A methionine on a helix of the target, a bacterial SCP2 domain-containing protein, lay at the heart of this binding site, where both chains of an antibody Fv met its flexible, greasy side chain. Around it were phenylalanines and other hydrophobic residues, bordered by more polar loops.

Target sequence: MKMAFTSVKEIFAKMPEAFDRGAAAGLNAVIQFNIEGDEGGDWYAVIKDQTCTVSEGVHDSPTLSLRMADKNWIALCKGELNAVFAFMSGKLKAKGDIMLAQRMTKLFSIG

Starting Fv: VH: EVQLVQSGAEVKKPGASVKVSCKASGYNITLYSHHWVRQAPGQGLEWIGYILLLMDVTTYARKFQGRVTMTADTSTSTVYMELSSLRSEDTAVYYCARADRSAFGALAYWGQGTLVTVSS VL: DVQVTQSPSSLSASVGDRVTITCRSSQSVDESNPNAVLSWYLHKPGKAPQLLIYEVSNRASGVPDRFSGSGSGTDFTLTISSLQPEDFATYYCQQSTPNLYTFGQGTKVEIK

Computed backbone of the complex, before any changes:
């Protein structure tokens, strides 16, 4: 299922539906999203037992934190911003388990 | 402190191959893209390609497809560019460079350059 | 493929002069194309290239404020407000995309 997006909140509301449970075999992670800008906010995704739940807020102990401007986040999720280029250019900032960032495109059917 | 130190000058015959090394220090090479750029005598800068280990990506300029291979050895913190089927027009100074995420992927860190001379 | 063209190919100027170099890209580098960025470099014989300006108008660390970049769409400018003796070099613009980093052909600045 491809996500149709016009807002940051809509993306996070639909993120569990975009989750590929098969790609998450053996993965236990907490991914913190810090979205900057007028549509910004904080969300975190908990991945455990091949399930994904998304909550608004800041998790106490994320395994990976991702920071991105709201417009870039929307463009990335729509497939308009190239994911490799977003990382390479620093438009997507990652802290923590950087190797998990490599798997993000396989965990979620975005773009 | 970020440093890139390249291997020494090479002299090659047409048809041979050359492998230039770029030893990195001060950071984890897996996390950044490493680019190769050359300048032939009297010419401008020419981009060859990059390797980004984290995302398992190598990308080469169309002109070099089929003749260039970029690799890395994380245990020695070294990236490599190998150019095969050398021609006289491949005579150039070859630079390695690392992109900087705070500079939107611009090439902020450069090695000292390696002169490769291809002559009969 | 992207074409990046600089003008002029060379120029001569005196210390203190205002120098302007232009760069034209066949592909847009604005908000309508989030996968493209534009940068400027300085290159002196026997030295590695040096990043001057990134993302059109931002000075790299340690770059003097006499260097400035501007432009949008397909047309970009590097300006040296007051040329100094150490500014003798060849200047390159570069458009970067996910699969292609394209340098302009260069502009050689000679100091009289």
């Amino acid at each position: 299922m491809k996500m149709a997006f016009t807002s940051v909140k809509e993306i996070f509301a639909k993120m569990p539906e975009a989750f590929d449970r098969g790609a998450a075999a053996g993965l236990n992670a907490v991914i913190q999203f810090n979205i900057e800008g007028d549509e910004g906010g904080d969300w975190y995704a908990v991945i455990k037992d091949q399930t994904c739940t998304v909550s608004e807020g800041v998790h106490d102990s994320p395994t990976l934190s991702l920071r991105m401007a709201d417009k870039n986040w929307i463009a990335l999720c729509k497939g308009e911003l190239n994911a490799v280029f977003a990382f390479m250019s620093g438009k997507l900032k990652a802290k923590g388990d950087i190797m998990l960032a490599q798997r993000m495109t396989k965990l979620f059917s975005i773009g | 402190e970020v440093q890139l130190v390249q291997s020494g000058a090479e002299v090659k015959k047409p048809g041979a191959s050359v492998k230039v090394s770029c030893k990195a220090s001060g950071y984890n090479i897996t996390l950044y893209s490493h680019h190769w750029v050359r300048q032939a005598p009297g010419q401008g800068l020419e981009w060859i390609g990059y390797i980004l280990l984290l995302m398992d990506v190598t990308t080469y300029a169309r002109k070099f497809q089929g003749r260039v291979t970029m690799t890395a050895d994380t245990s020695t913190s070294t990236v490599y560019m190998e150019l095969s089927s050398l021609r006289s027009e491949d005579t150039a100074v070859y630079y390695c460079a690392r992109a900087d995420r705070s500079a939107f992927g611009a090439l902020a860190y450069w090695g000292q350059g390696t002169l490769v001379t291809v002559s009969s | 493929d992207v074409q990046v063209t600089q003008s002029p190919s060379s120029l001569s100027a005196s210390v203190g002069d205002r120098v302007t170099i232009t760069c034209r890209s066949s592909q847009s580098v604005d908000e309508s194309n989030p996968n493209a960025v534009l940068s400027w470099y300085l290159h002196k014989p026997g030295k590695a290239p040096q990043l001057l300006i990134y993302e059109v108008s931002n000075r790299a660390s340690g770059v003097p404020d006499r260097f400035s970049g501007s432009g949008s769409g397909t047309d970009f400018t590097l300006t040296i407000s007051s040329l100094q003796p150490e500014d003798f070099a060849t200047y390159y613009c570069q458009q970067s995309t996910p699969n292609l980093y394209t340098f302009g052909q260069g502009t050689k600045v000679e100091i009289k």

Nothing was measured in a lab: a model predicted the structures, and its assessment of each interface decided the outcome. Residues are numbered sequentially along each chain, not by an antibody scheme.

At the start, that methionine, target M88, lay against VH S33, Y50 and R101 and VL Y101. The CDR-H2 loop covered target V84, F87, I98 and M99, while VL reached target F85 and the loop from E80 to N82. Each trial was compared with the parent sequence, meaning the best design up to that point.

Trial 1 changed T to W at position 97 of VL, and the result was a large predicted loss. The threonine, in CDR-L3, had only grazed target F85. With tryptophan, the antibody could not be placed confidently on the target, so there were no new contacts to interpret. The bulky ring may not have fitted, since a light contact need not mean spare room. The edit was dropped.

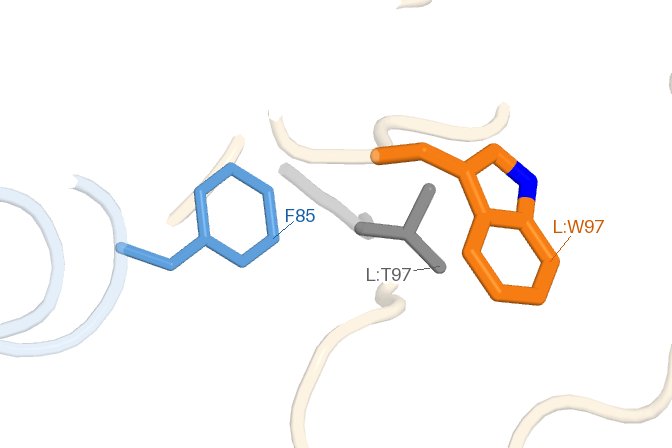
T to W at VL position 97 beside target F85, with the old side chain in gray, the new one in orange and the target in blue. Throughout, dashed lines are the polar contacts of just the one model drawn; the text follows the consensus of the predictions, so the two can differ.

In trial 2, M to F at position 55 of VH ranked better. In this CDR-H2 position, methionine had rested against target V84 alone. Phenylalanine kept that contact and also reached target F87, A101 and Q102. Nearby, VH T30 picked up target M99, while VH V57 let go of target V84. The broad, rigid ring probably filled this largely hydrophobic surface more completely than the slender methionine had. The edit entered the parent sequence.

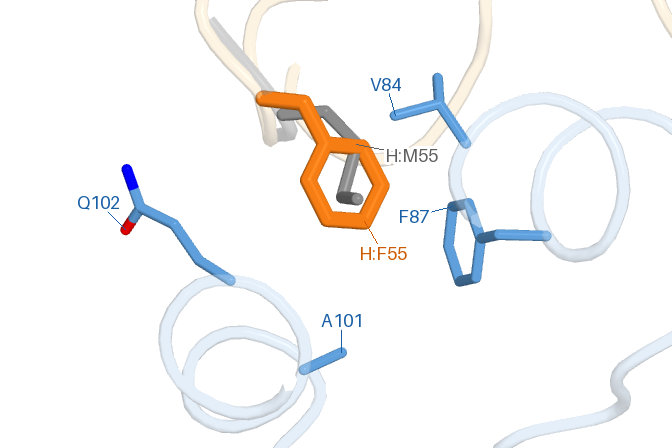
M to F at VH position 55, with target V84, F87, A101 and Q102.

Trial 3, Y to F at position 101 of VL, gave a predicted loss. The CDR-L3 tyrosine had leaned on target M88, whereas phenylalanine found no lasting partner. VH S33 and Y50 also lost target M88, and VH F55 lost target A101, although VH L54 gained target I98 and VH F104 gained target F85 and S89. In this background, removing the hydroxyl seemed to unsettle the packing around the methionine. Tyrosine stayed.

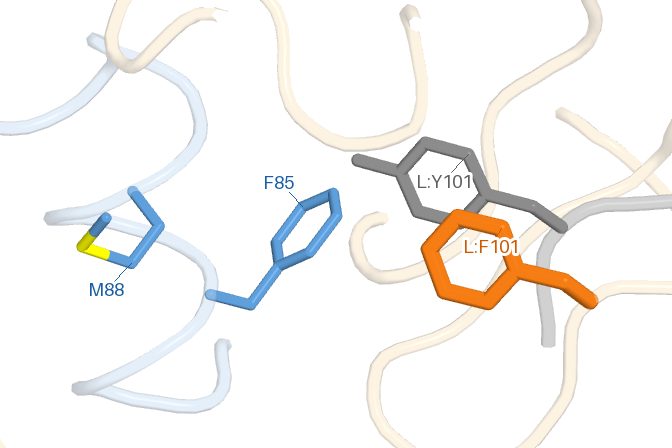
Y to F at VL position 101, with target F85 and M88.

The edit in trial 4 was F to Y at position 55 of VH, and it ranked far worse. Phenylalanine had nestled among target V84, F87, A101 and Q102, but the tyrosine variant yielded no reliable model of the complex. Tyrosine adds only a hydroxyl, which needs both space and, when buried, a hydrogen-bond partner. This spot plausibly lacked one or both. The parent sequence kept VH F55.

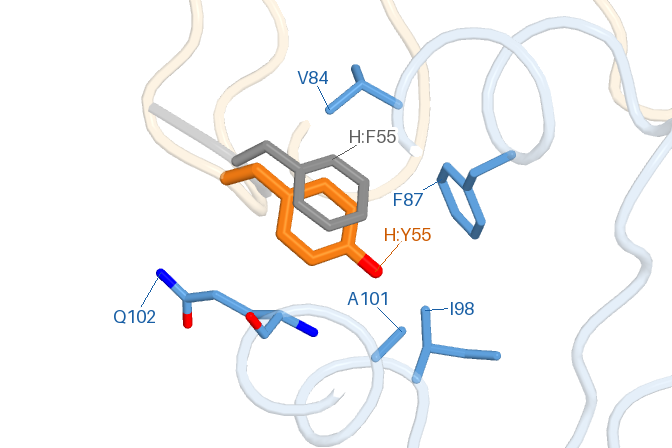
F to Y at VH position 55, with the variant laid onto the earlier design's pose among target V84, F87, I98, A101 and Q102.

Trial 5 paired F to G at position 104 of VH with N to F at position 35 of VL, for a predicted gain. In CDR-H3, the phenylalanine had lain against target K91, and the glycine merely brushed target S89. In CDR-L1, the asparagine had contacted target L81 and N82 and hydrogen-bonded to the backbone of target E80 and N82. Its replacement spread over target A75, E80, L81 and K91 and made a backbone hydrogen bond to that lysine, while VL P34 lost its hold on target L81 and K91.

In effect, contact with the lysine, whose long hydrocarbon stem can support a ring, passed from a VH phenylalanine to a VL one. Either edit could have produced the gain, and both were carried forward.

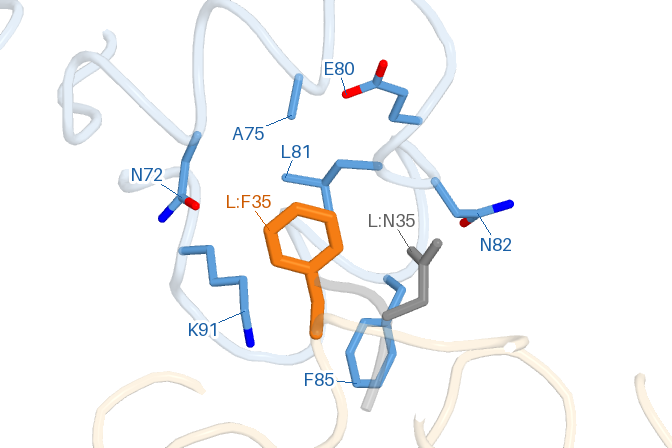
N to F at VL position 35, with target residues including A75, E80, L81, N82 and K91.

With Y to V at position 50 of VH, trial 6 left the ranking essentially unchanged. The CDR-H2 tyrosine had pressed against target M88, which the shorter valine hardly reached. However, VH L52 now met target M88, and VH V57 regained target V84. These hydrophobic neighbors may have compensated for the missing ring. With no advantage predicted, the edit was not kept.

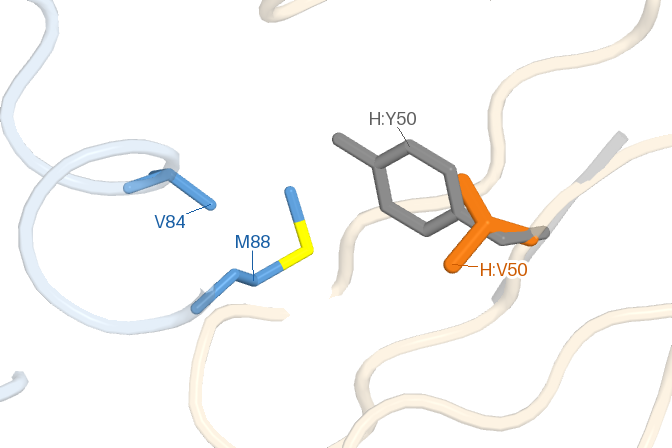
Y to V at VH position 50, with target V84 and M88.

Trial 7 combined L to Q at position 31 and Y to D at position 50, both in VH, and ranked worse. The CDR-H1 leucine had skimmed target F87, I98 and M99, and glutamine stayed loosely near the first two. Aspartate gave up most of the tyrosine's contact with target M88, and VH L54 shifted from target M99 to I98. Since valine had been tolerated at VH position 50, losing the ring was an unlikely explanation by itself. A charge beside the methionine or a polar amide at the hydrophobic rim was more plausible, but the trial could not separate them. Both edits were discarded.

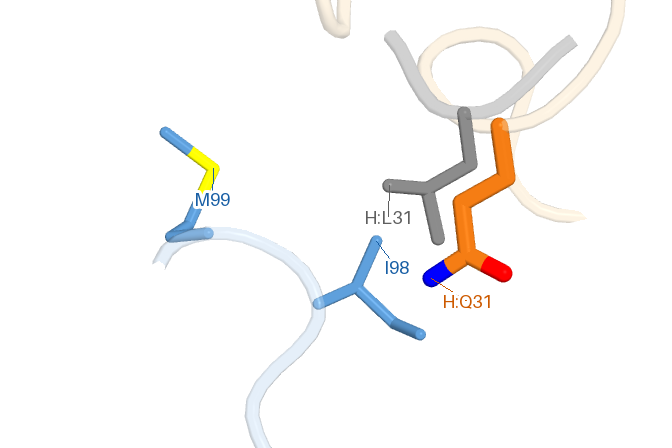
L to Q at VH position 31, with target I98 and M99.

Trial 8 made L to F at position 31 and L to W at position 54, again in VH, and a large predicted loss followed. VH L31 had been only in glancing contact, but VH L54 had sat against target F87 and M99 and made a backbone hydrogen bond to target Q102. No trustworthy arrangement emerged for the variant. One or both rings may have been too large, because even a hydrophobic surface demands the matching shape. The leucines remained.

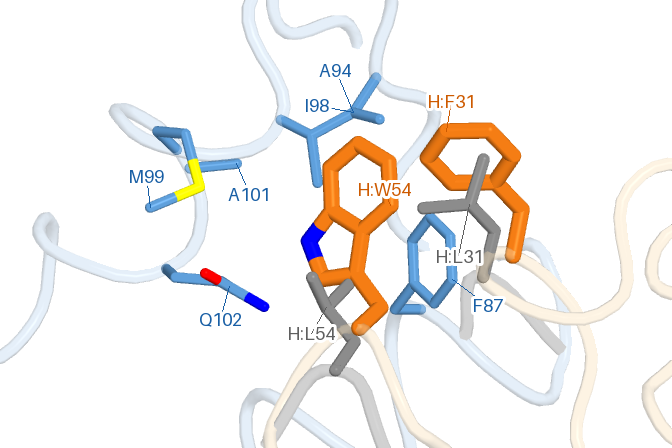
L to W at VH position 54 and L to F at VH position 31, with target F87, A94, I98, M99, A101 and Q102.

In trial 9, H to I at position 35 of VH together with P to S at position 98 of VL ranked worse. The histidine's faint contact with target M88 disappeared with isoleucine. The CDR-L3 proline had fitted against target N82 and F85, both of which serine scarcely touched. Proline stiffens a loop and sits well against aromatic rings, so its removal was a plausible cause, though the VH edit could also have contributed. The parent sequence stood.

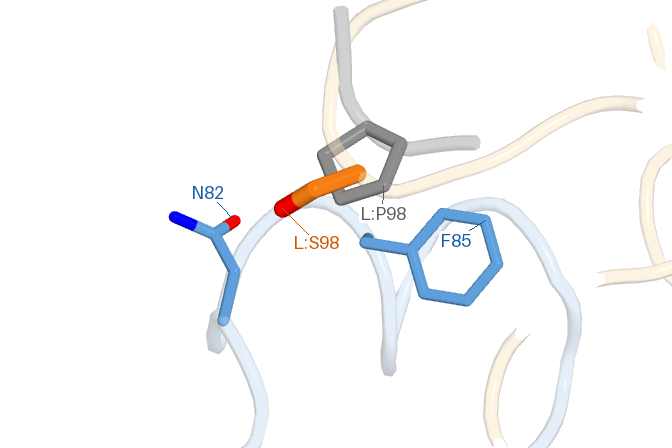
P to S at VL position 98, with target N82 and F85.

Trial 10 changed F to E at position 35 of VL and brought a predicted gain. Phenylalanine had covered target A75, E80, L81 and K91. Glutamate kept only L81 of these, but it formed a hydrogen bond to the backbone of target N82, and VL P34 returned to target L81. A loop with available backbone groups may suit a polar partner better than a large ring, even one that touches more of it. Glutamate joined the parent sequence.

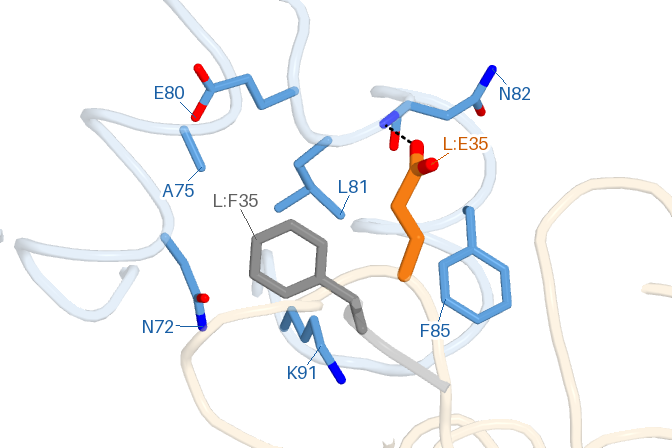
F to E at VL position 35, with target residues including A75, E80, L81, N82 and K91.

Trial 11 introduced S to W at position 33 and G to T at position 105 of VH, and the pair ranked far worse. The CDR-H1 serine had been in close contact with target M88, and the CDR-H3 glycine had just reached target M88 and S89. The variant's placement was too uncertain to read. Both edits added bulk near the methionine, which suggested crowding, although the loop might also have needed glycine's backbone freedom. Neither was retained.

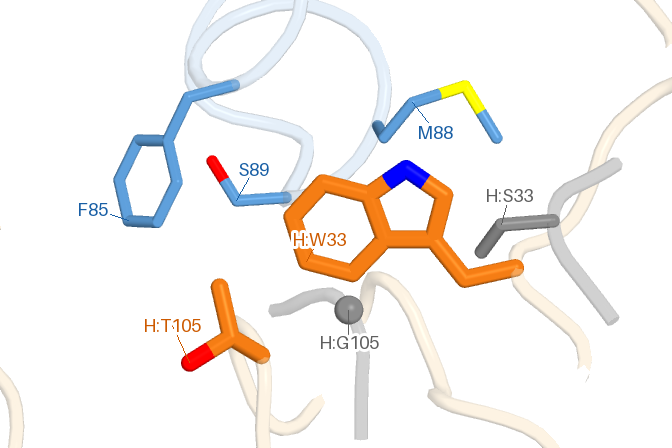
S to W at VH position 33 and G to T at VH position 105, with target F85, M88 and S89.

For trial 12, the edit was L to S at position 54 of VH, and the outcome was a predicted loss. Leucine's packing against target F87 and M99 and its backbone hydrogen bond to target Q102 all faded to marginal contacts. VH L31 moved onto target I98 and VH V57 onto target V84, without making up the difference. Serine was probably too short and polar to cover this patch, and leucine was kept.

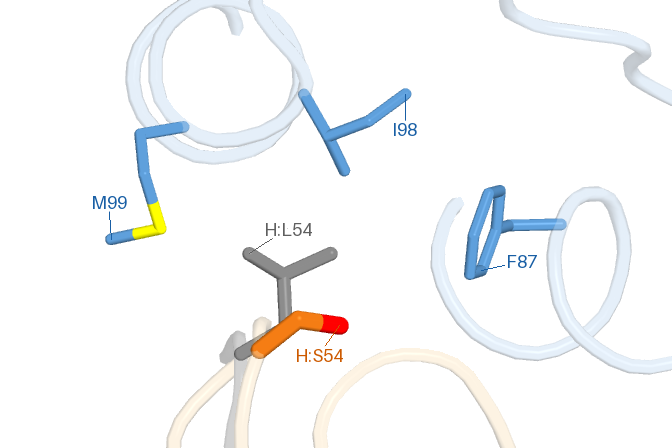
L to S at VH position 54, with target F87, I98 and M99.

Trial 13 repeated Y to F at position 101 of VL, which ranked about level with the parent sequence. By now the tyrosine had only a tenuous contact with target M88. Phenylalanine settled against that methionine, and VH L31 gained target I98. The same edit had lost contact and ranked worse in trial 3, so its effect evidently depended on the surrounding sequence, which had since changed at VH position 104 and VL position 35. Tyrosine again stayed.

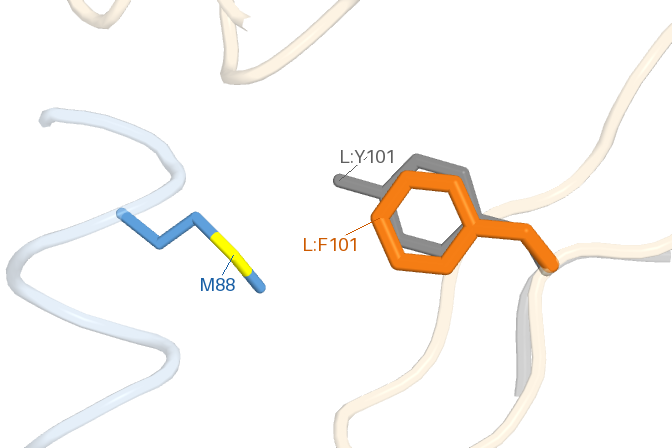
Y to F at VL position 101, with target M88.

In trial 14, L to Y at position 52 and G to H at position 105 of VH produced a large predicted loss. The leucine had lightly touched target V84, and the glycine target M88 and S89. Both new rings packed against target F87 and M88, and histidine also hydrogen-bonded to their backbone. The antibody shifted, however: VH S33 lost target M88, and VH L54 and F55 lost their links to target Q102, while VH L31 gained target I98 and M99 and VL P98 gained target M88. The added bulk may have made its contacts by pushing the Fv out of a better overall fit. The pair was set aside.

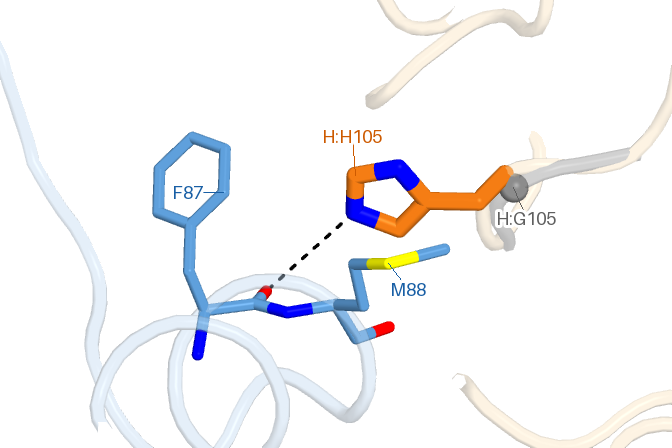
G to H at VH position 105, with the old binder laid onto the new pose beside target F87 and M88.

Trial 15 joined E to N at position 35 with L to S at position 100, both in VL, and ranked better. Asparagine preserved glutamate's contact with target L81 and its hydrogen bond to the backbone of target N82, and added one to the backbone of target E80. An amide can donate as well as accept hydrogen bonds, and it avoids placing a negative charge near that target glutamate, which may have helped. Neither residue at VL position 100 touched the target steadily, so contacts could not explain any effect there, but an indirect one remained possible. Both edits were kept.

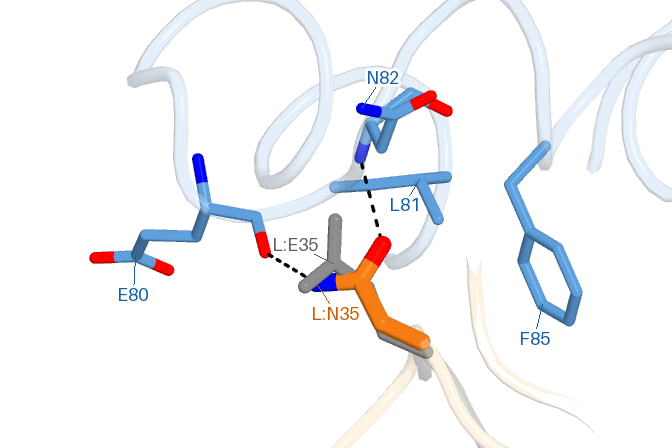
E to N at VL position 35, with target E80, L81, N82 and F85.

The design from trial 15 was the best overall: VH: EVQLVQSGAEVKKPGASVKVSCKASGYNITLYSHHWVRQAPGQGLEWIGYILLLFDVTTYARKFQGRVTMTADTSTSTVYMELSSLRSEDTAVYYCARADRSAGGALAYWGQGTLVTVSS VL: DVQVTQSPSSLSASVGDRVTITCRSSQSVDESNPNAVLSWYLHKPGKAPQLLIYEVSNRASGVPDRFSGSGSGTDFTLTISSLQPEDFATYYCQQSTPNSYTFGQGTKVEIK

It ranked far better than the start, and its interface was predicted with confidence. The net edits were M to F at position 55 and F to G at position 104 of VH, and L to S at position 100 of VL, with VL position 35 back at asparagine. Of these three, only the first had been tested alone.

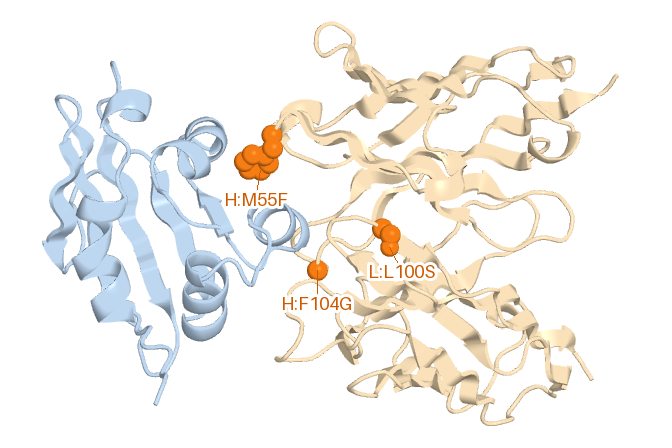
The whole final complex, with the target in pale blue, the binder in pale orange and the side chains that differ from the start as orange spheres.

For this target, the predictions favored closely fitted hydrophobic side chains on the helices and a polar one at the neighboring loop. CDR-H2 carried much of the interface, with phenylalanine at VH position 55 against target V84, F87 and Q102, and leucine at VH position 54 against target F87 and M99. Target M88 was enclosed by VH Y50, L52 and R101 and VL Y101, with valine tolerated at VH position 50. VL V37, S96 and P98 covered target F85, and VL position 35 appeared best served by a side chain able to hydrogen-bond to the loop's backbone.

The predictions disfavored tyrosine at VH position 55, serine at VH position 54 and tryptophan at VL position 97. Paired edits argued, less decisively for any one position, for keeping VH positions 33 and 105 small, preserving VL P98, keeping aspartate away from target M88 and avoiding large rings at VH positions 31, 52 and 54.